Fitting a nanobody to a HIT domain protein

Loops are awkward things to bind. Their exposed backbone groups need hydrogen-bond partners to make up for displaced water, while the greasy side chains between them need close nonpolar company. The site considered here, on a HIT domain-containing protein from Actinomycetes, is mostly loop and poses both problems at once. Every structure and every effect on binding below comes from a computer model, and none has been measured.

The target sequence: MATDPDCLFCSIAAGSMGVEFVYADADVVAFRDIAPKAPVHLLVIPRQHFRDVRELAGDPAAGAALLAGVAAVAEQERLPYFTTVFNTGAESGQSVFHVHAHLLSGSGQIWAHGG

The starting binder, a 123-residue nanobody: QVQLVESGGGLVQAGGSLRLSCAASGFTGPIVIMGWYRQAPGKEREFVAAIAVANGITYYADSVKGRFTISRDNAKNTVYLQMNSLKPEDTAVYYCAVFGSPSRSNPVIRRYWGQGTQVTVSS

Backbone model:
């Protein structure tokens, strides 16, 4: 499983920083955003390092696992409605280059969130 | 040019205390996490403690919980590690680490390391 030692999210997914997971399986982990933009703001990430959605798209099994993780987190957290956001590139608001789905709920419709 | 400057290492008897400091400079973009890692001879560098800049939430390795306390000075971008009840097993080079960006205009978060400070705990 490819990882990047300088990547914050690789360190979190490895369990090496003591971050509490809301959800974890063999392929993905989810944890709370430290600067939430909504009453519910979770990050769902693959354990494997993919820079962004473009890179993730090259691995269909990993892409499916990430989306399944989002759905599992939403069910566990009893979210009948939620928005999922992927930011790609620094100019679109991506600051950690390890693909992550923002899972947002409780703020109504969300059209442009940075992460 | 980012710089992380550690201080406070040294030799101490088991059961004693030390306080490490790390001053971070050159980050004109966001700093997300400040923390400490350590590396004993022949071992891989391991996580010790971290603090989230945005909300002050702290994280600790199981081996140091209850003995070490991480804190920060918001005004100075300085992180501290108070190490109490030190054991010979805590002997290592301690490295400051920052997950942050040197640039505001294109902020890409990466981990930056300090040069390390030696902590030696004698039995």
């Amino acid at each position: 499983m490819a990882t990047d030692p300088d990547c914050l999210f690789c360190s979190i997914a490895a369990g090496s920083m003591g971050v509490e997971f809301v959800y974890a399986d063999a392929d993905v982990v989810a944890f709370r955003d430290i600067a939430p933009k909504a009453p519910v703001h979770l990050l769902v990430i693959p354990r494997q390092h993919f820079r962004d959605v473009r890179e993730l798209a090259g691995d269909p099994a990993a892409g499916a696992a990430l989306l399944a993780g989002v759905a599992a987190v939403a069910e566990q957290e009893r979210l009948p409605y939620f928005t999922t956001v992927f930011n790609t590139g620094a100019e679109s608001g991506q600051s950690v280059f390890h693909v992550h789905a923002h899972l947002l709920s409780g703020s109504g419709q969300i059209w442009a969130h940075g992460g | 040019q980012v710089q992380l400057v550690e201080s406070g290492g040294g030799l101490v008897q088991a059961g004693g205390s030390l306080r490490l400091s790390c001053a971070a400079s050159g980050f004109t973009g966001p700093i997300v996490i400040m923390g400490w890692y350590r590396q004993a001879p022949g071992k891989e560098r391991e996580f010790v403690a971290a603090i989230a800049v945005a909300n002050g939430i702290t994280y600790y390795a199981d081996s140091v919980k209850g003995r070490f306390t991480i804190s920060r000075d918001n005004a100075k971008n300085t992180v501290y590690l108070q190490m109490n009840s030190l054991k010979p097993e805590d002997t290592a080079v301690y490295y400051c680490a920052v997950f942050g960006s040197p640039s505001r205009s294109n902020p890409v978060i990466r981990r930056y390391w300090g040069q390390g400070t030696q902590v030696t705990v004698s039995s």

Residues are numbered sequentially along each chain, without an antibody numbering scheme. Each round tests a replacement in the nanobody against the working design, the best version so far.

What does leucine in place of Ile109 do in CDR3? Result: predicted binding is far weaker. Isoleucine rests against the target's Ser95 and Val96 and shares a backbone hydrogen bond with Ser95. With leucine, the model cannot place the binder reliably. Isoleucine branches nearer the backbone and favors an extended chain, which may support that bond.

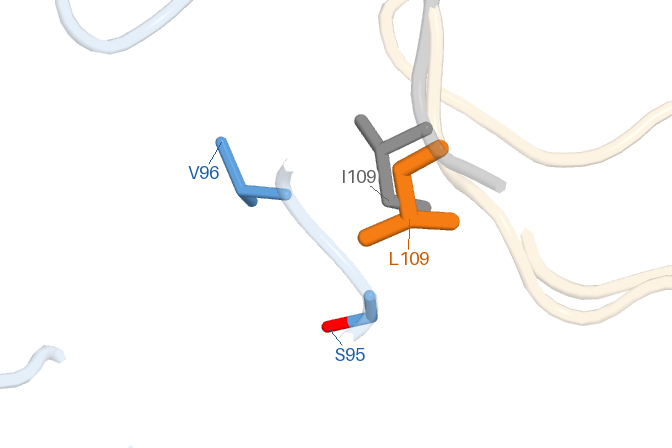
Leucine in place of Ile109 near the target's Ser95 and Val96, with the old side chain gray, the new one orange and target residues blue. Here and below, any dashes link polar atoms that lie close in one sampled model; the text follows the consensus of the predictions, so the two can differ.

How does asparagine fare in place of Ala50, in CDR2? Result: it outperforms alanine in silico and enters the working design. Alanine only grazes the target's Met17, whereas asparagine hydrogen-bonds to its backbone, plausibly satisfying an exposed polar group. The binder's Tyr37 also gains a bond to the target's Ser16 backbone, and its Phe47 and Tyr59 reach the target's Gly18, although its Ile33 loses touch with the target's Leu8.

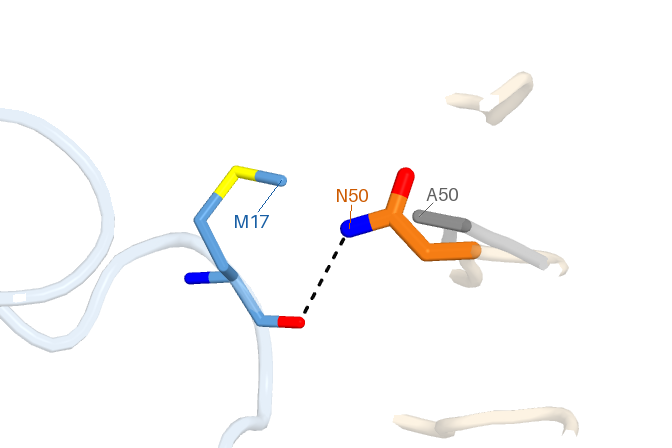
Asparagine in place of Ala50, beside the target's Met17.

What about serine in place of Phe99, in CDR3? Result: this is a much poorer predicted binder. The phenyl ring covers the target's Leu8 and Met17, and without it no dependable complex emerges. A small polar side chain probably leaves this greasy patch uncovered.

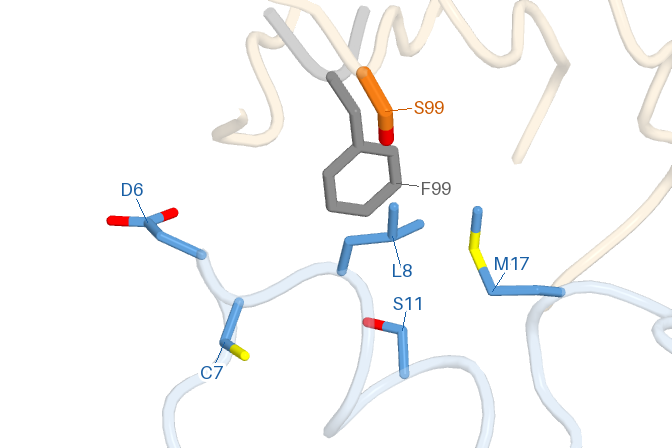
Serine in place of Phe99, with the target's Cys7, Leu8, Met17 and nearby residues.

What happens with arginine in place of Tyr59, in CDR2? Result: predicted binding is about the same, so tyrosine stays. Both lie along the target's Gly18 and Val19, suggesting that arginine's long carbon stem can substitute for the ring.

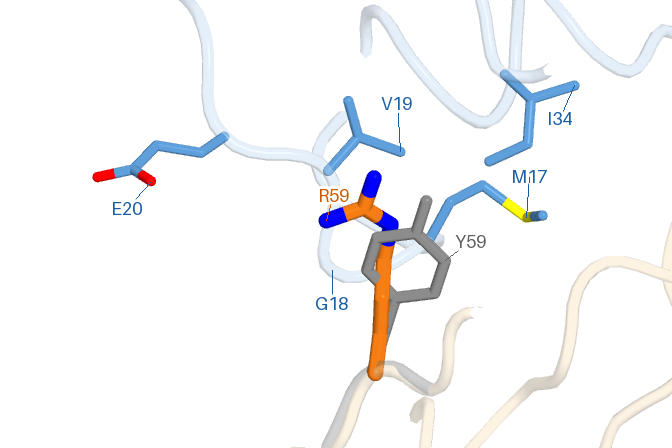
Arginine in place of Tyr59, with the target's Gly18, Val19 and neighbors.

Does glutamate in place of Ile57, also in CDR2, matter? Result: the two perform alike in silico, and isoleucine is kept. Neither makes lasting contact with the target, so the new charge presumably faces water.

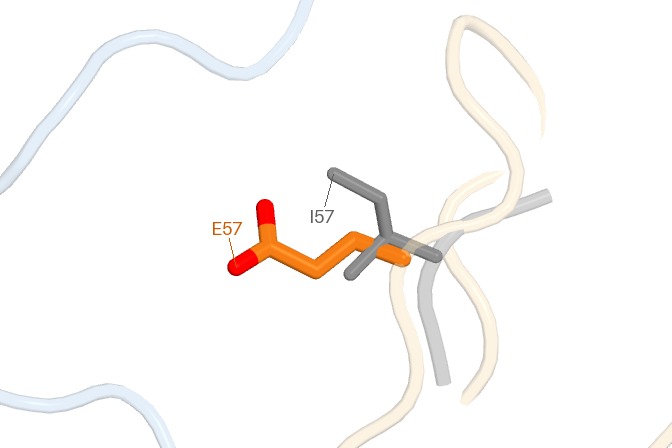
Glutamate in place of Ile57, with no target residue close enough to draw.

How does leucine do in place of CDR2's Asn55? Result: it is expected to be a far weaker binder. Asparagine hydrogen-bonds to the backbone of the target's Ile34, while leucine merely brushes Ile34 and Pro36. The side chains are similar in size, so the missing amide is the likely cause.

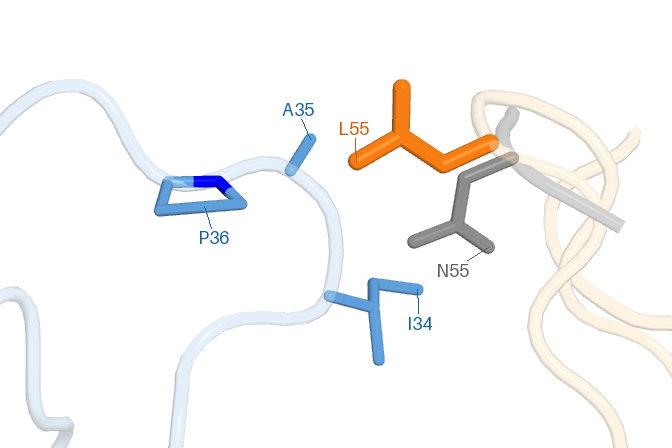
Leucine in place of Asn55, near the target's Ile34, Ala35 and Pro36.

What follows from leucine in place of Ala52, in the same loop? Result: it is predicted to impair binding severely. Alanine's methyl group sits against the target's Ile34, and with leucine the model finds no convincing arrangement. There may be too little room for a larger group.

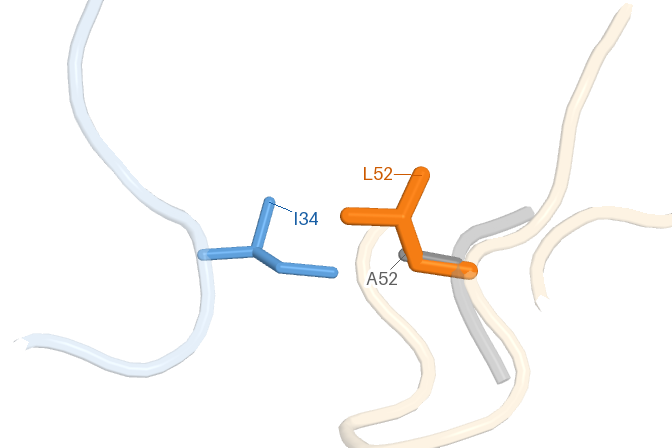
Leucine in place of Ala52, beside the target's Ile34.

And isoleucine in place of Val108, in CDR3? Result: predicted binding hardly changes, and valine remains. Either side chain leans on the target's Phe97, and the extra carbon finds no new partner.

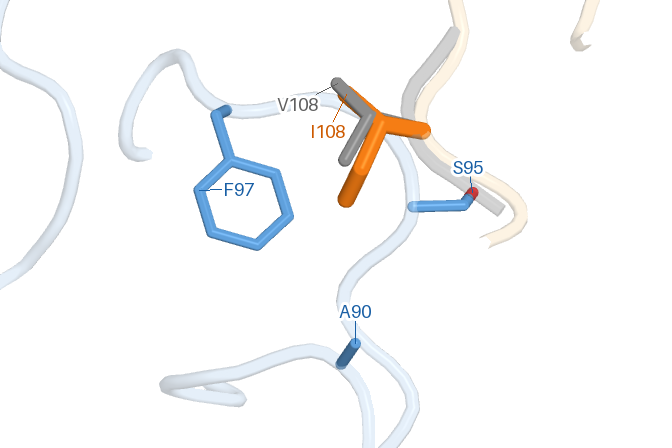
Isoleucine in place of Val108, with the target's Ala90, Ser95 and Phe97.

How does phenylalanine fare in place of Ala52? Result: it underperforms by a wide margin in silico. The ring still meets the target's Ile34, and the binder's Ile33 regains the target's Leu8, so the contacts alone do not explain the drop. Taken with leucine, however, it suggests that this position needs to stay small.

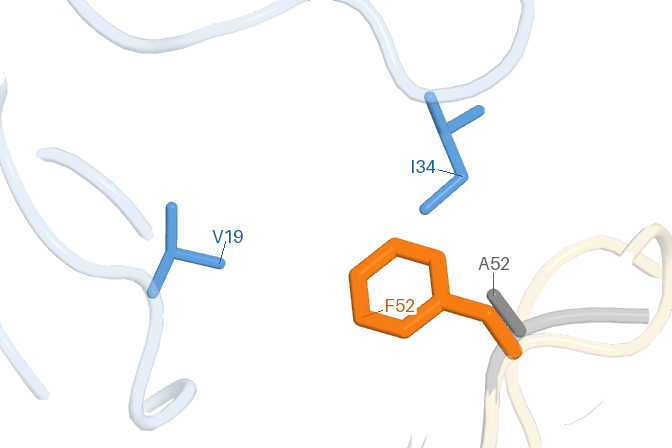
Phenylalanine in place of Ala52, with the target's Val19 and Ile34.

What does phenylalanine in place of Asn50 do? Result: predicted binding is weaker. The ring lies against the target's Met17 but cannot hydrogen-bond to its backbone, and the bond from the binder's Tyr37 to Ser16 disappears too. The binder's Ile33 reaches the target's Leu8 and its Arg111 forms a salt bridge with the target's Asp6, but these apparently do not make up for the lost bonds.

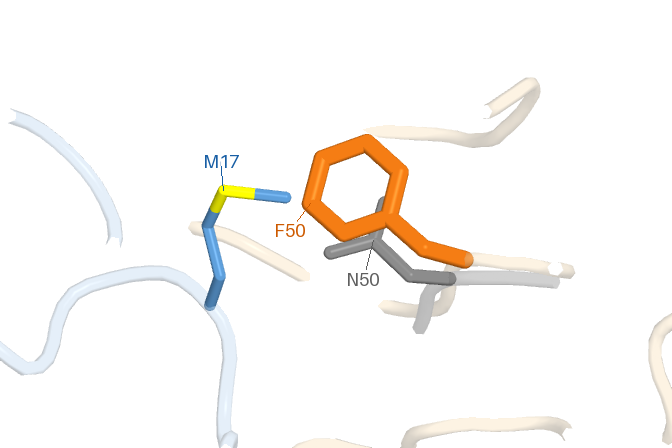
Phenylalanine in place of Asn50, beside the target's Met17.

What about glycine in place of Val108? Result: it is a better predicted binder and joins Asn50 in the working design. Glycine gives up valine's contact with the target's Phe97, only skimming that residue and Ser95, while the binder's Pro107 now meets the target's Ala90. Glycine may let the loop settle in a way that branched valine and isoleucine do not.

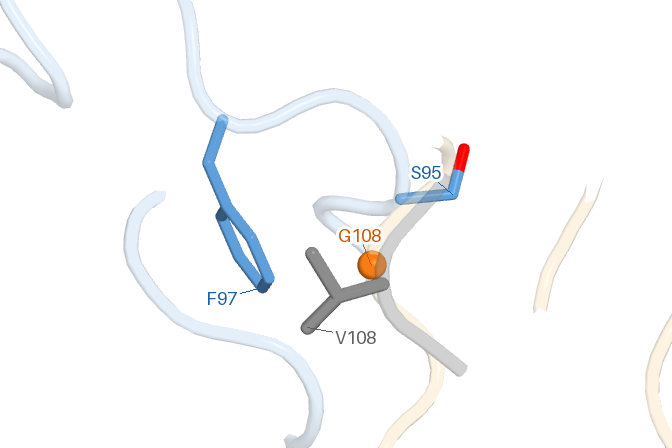
Glycine in place of Val108, near the target's Ser95 and Phe97.

With Gly108 present, what does glutamate in place of Ile57 do? Result: predicted binding is essentially unchanged, and isoleucine stays. As before, neither side chain engages the target consistently.

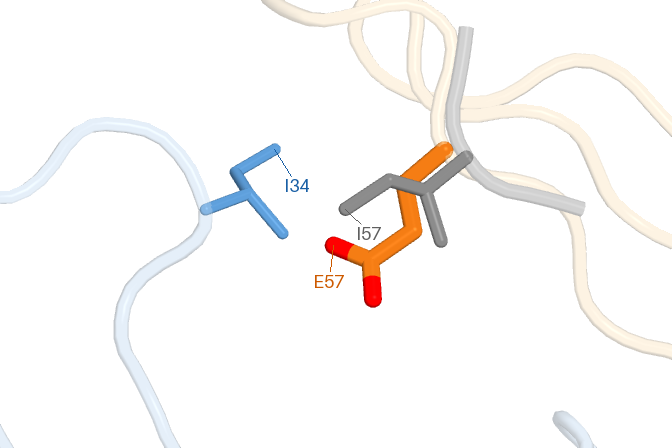
Glutamate in place of Ile57, with the target's Ile34.

How does phenylalanine compare in place of Tyr59? Result: it is an equally good predicted binder, or close to it, and is not adopted. It keeps the contacts with the target's Gly18 and Val19 and adds Ile34. Tyrosine's hydroxyl seems dispensable.

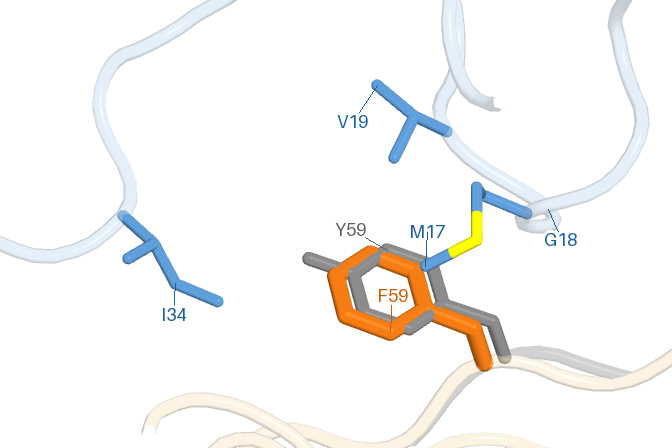
Phenylalanine in place of Tyr59, with the target's Met17, Gly18, Val19 and Ile34.

And threonine in place of Tyr59? Result: the variant is expected to be a weaker binder. Threonine touches the target's Gly18 but misses Val19. The binder's Tyr37 also loses its bond to Ser16, though its Ile33 recovers the target's Leu8. Since arginine and phenylalanine both reach Val19 and are tolerated, length appears to be what counts.

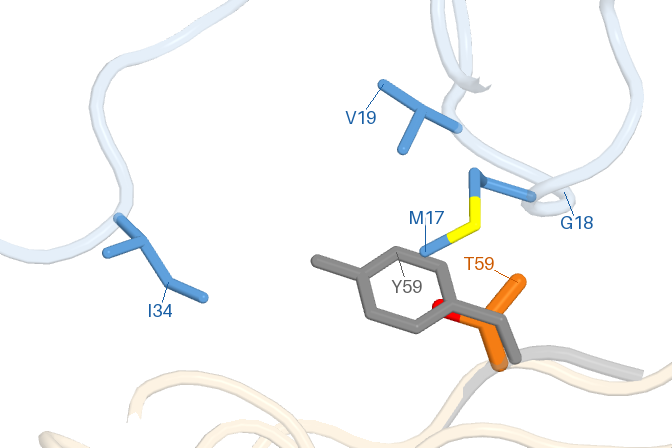
Threonine in place of Tyr59, with the target's Met17, Gly18, Val19 and Ile34.

What happens with histidine in place of Val32, in CDR1? Result: it underperforms in silico. Valine's faint contact with the target's Leu8 vanishes, while the binder's Ile33 picks that residue up. So small a shift does not explain the outcome, though valine may help shape its own loop.

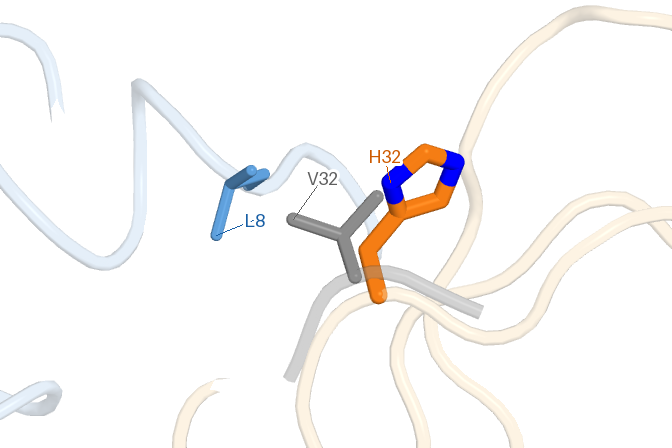
Histidine in place of Val32, near the target's Leu8.

What does tryptophan in place of Ile33 do, next door in CDR1? Result: it is predicted to improve binding and is carried forward. In the working design, isoleucine contacts only the target's Met17, whereas tryptophan spans Leu8, Met17 and Val19. Its broad ring system probably buries more of this nonpolar patch. The binder's Asn50 also nestles against Met17, and its Phe99 reaches the target's Cys7.

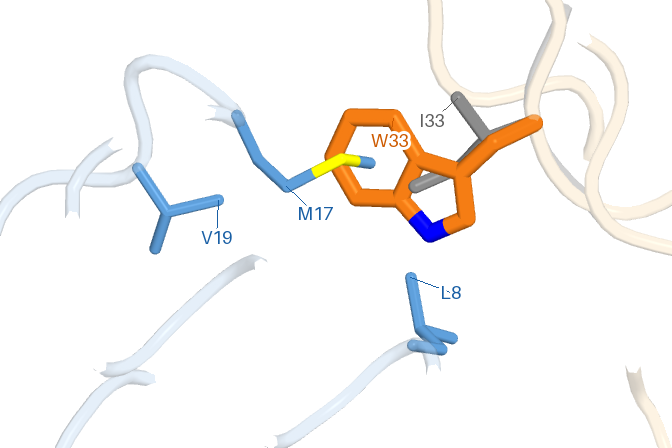
Tryptophan in place of Ile33, with the target's Leu8, Met17 and Val19.

Alongside Trp33, how does phenylalanine do in place of Tyr59? Result: the variant holds level in silico, so tyrosine is retained. Both rings cover the target's Gly18 and Val19, again suggesting little role for the hydroxyl.

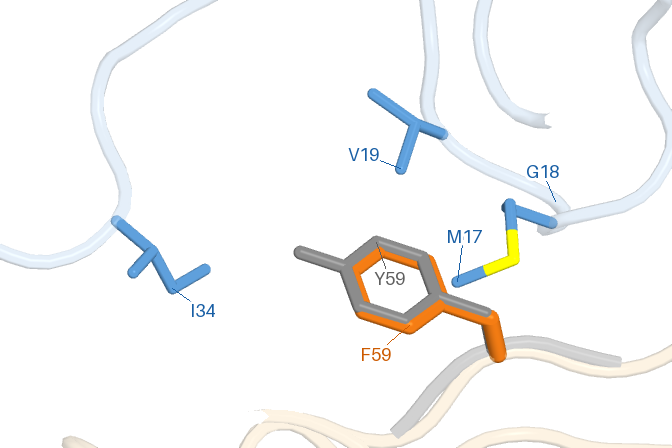
Phenylalanine in place of Tyr59, shown with the target's Met17, Gly18, Val19 and Ile34.

The best design overall carries Trp33, Asn50 and Gly108. Its interface is modelled with confidence, and it is expected to be a far stronger binder than the starting nanobody.

Its sequence: QVQLVESGGGLVQAGGSLRLSCAASGFTGPIVWMGWYRQAPGKEREFVANIAVANGITYYADSVKGRFTISRDNAKNTVYLQMNSLKPEDTAVYYCAVFGSPSRSNPGIRRYWGQGTQVTVSS

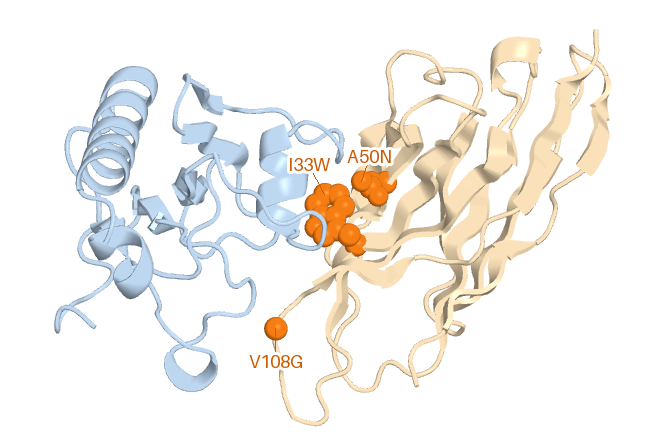
The whole final complex, with the target pale blue, the binder pale orange and side chains that differ from the start as orange spheres.

For this target, the predictions favor large aromatic side chains at binder positions 33 and 99, covering the patch around the target's Leu8 and Met17. They favor asparagine at 50 and 55, where hydrogen bonds reach the backbone of the target's Met17 and Ile34. Position 59 needs enough length to reach the target's Val19, while 57 accepts either isoleucine or glutamate.

In CDR3, the model prefers glycine at 108 and isoleucine at 109, along the target's Ser95 to Phe97. In the final complex, the binder's Arg110 forms salt bridges with the target's Asp4 and Asp6, its Arg111 hydrogen-bonds to Pro5, Asp6 and Ser11, and its framework Tyr37 and Phe47 meet the loop around Ser16, though none of these positions is tested by replacement.

The changes to avoid, by the same predictions, are bulk at 52, nonpolar substitutes for either asparagine, a small polar residue at 59 or 99, histidine at 32, and even the seemingly mild leucine at 109.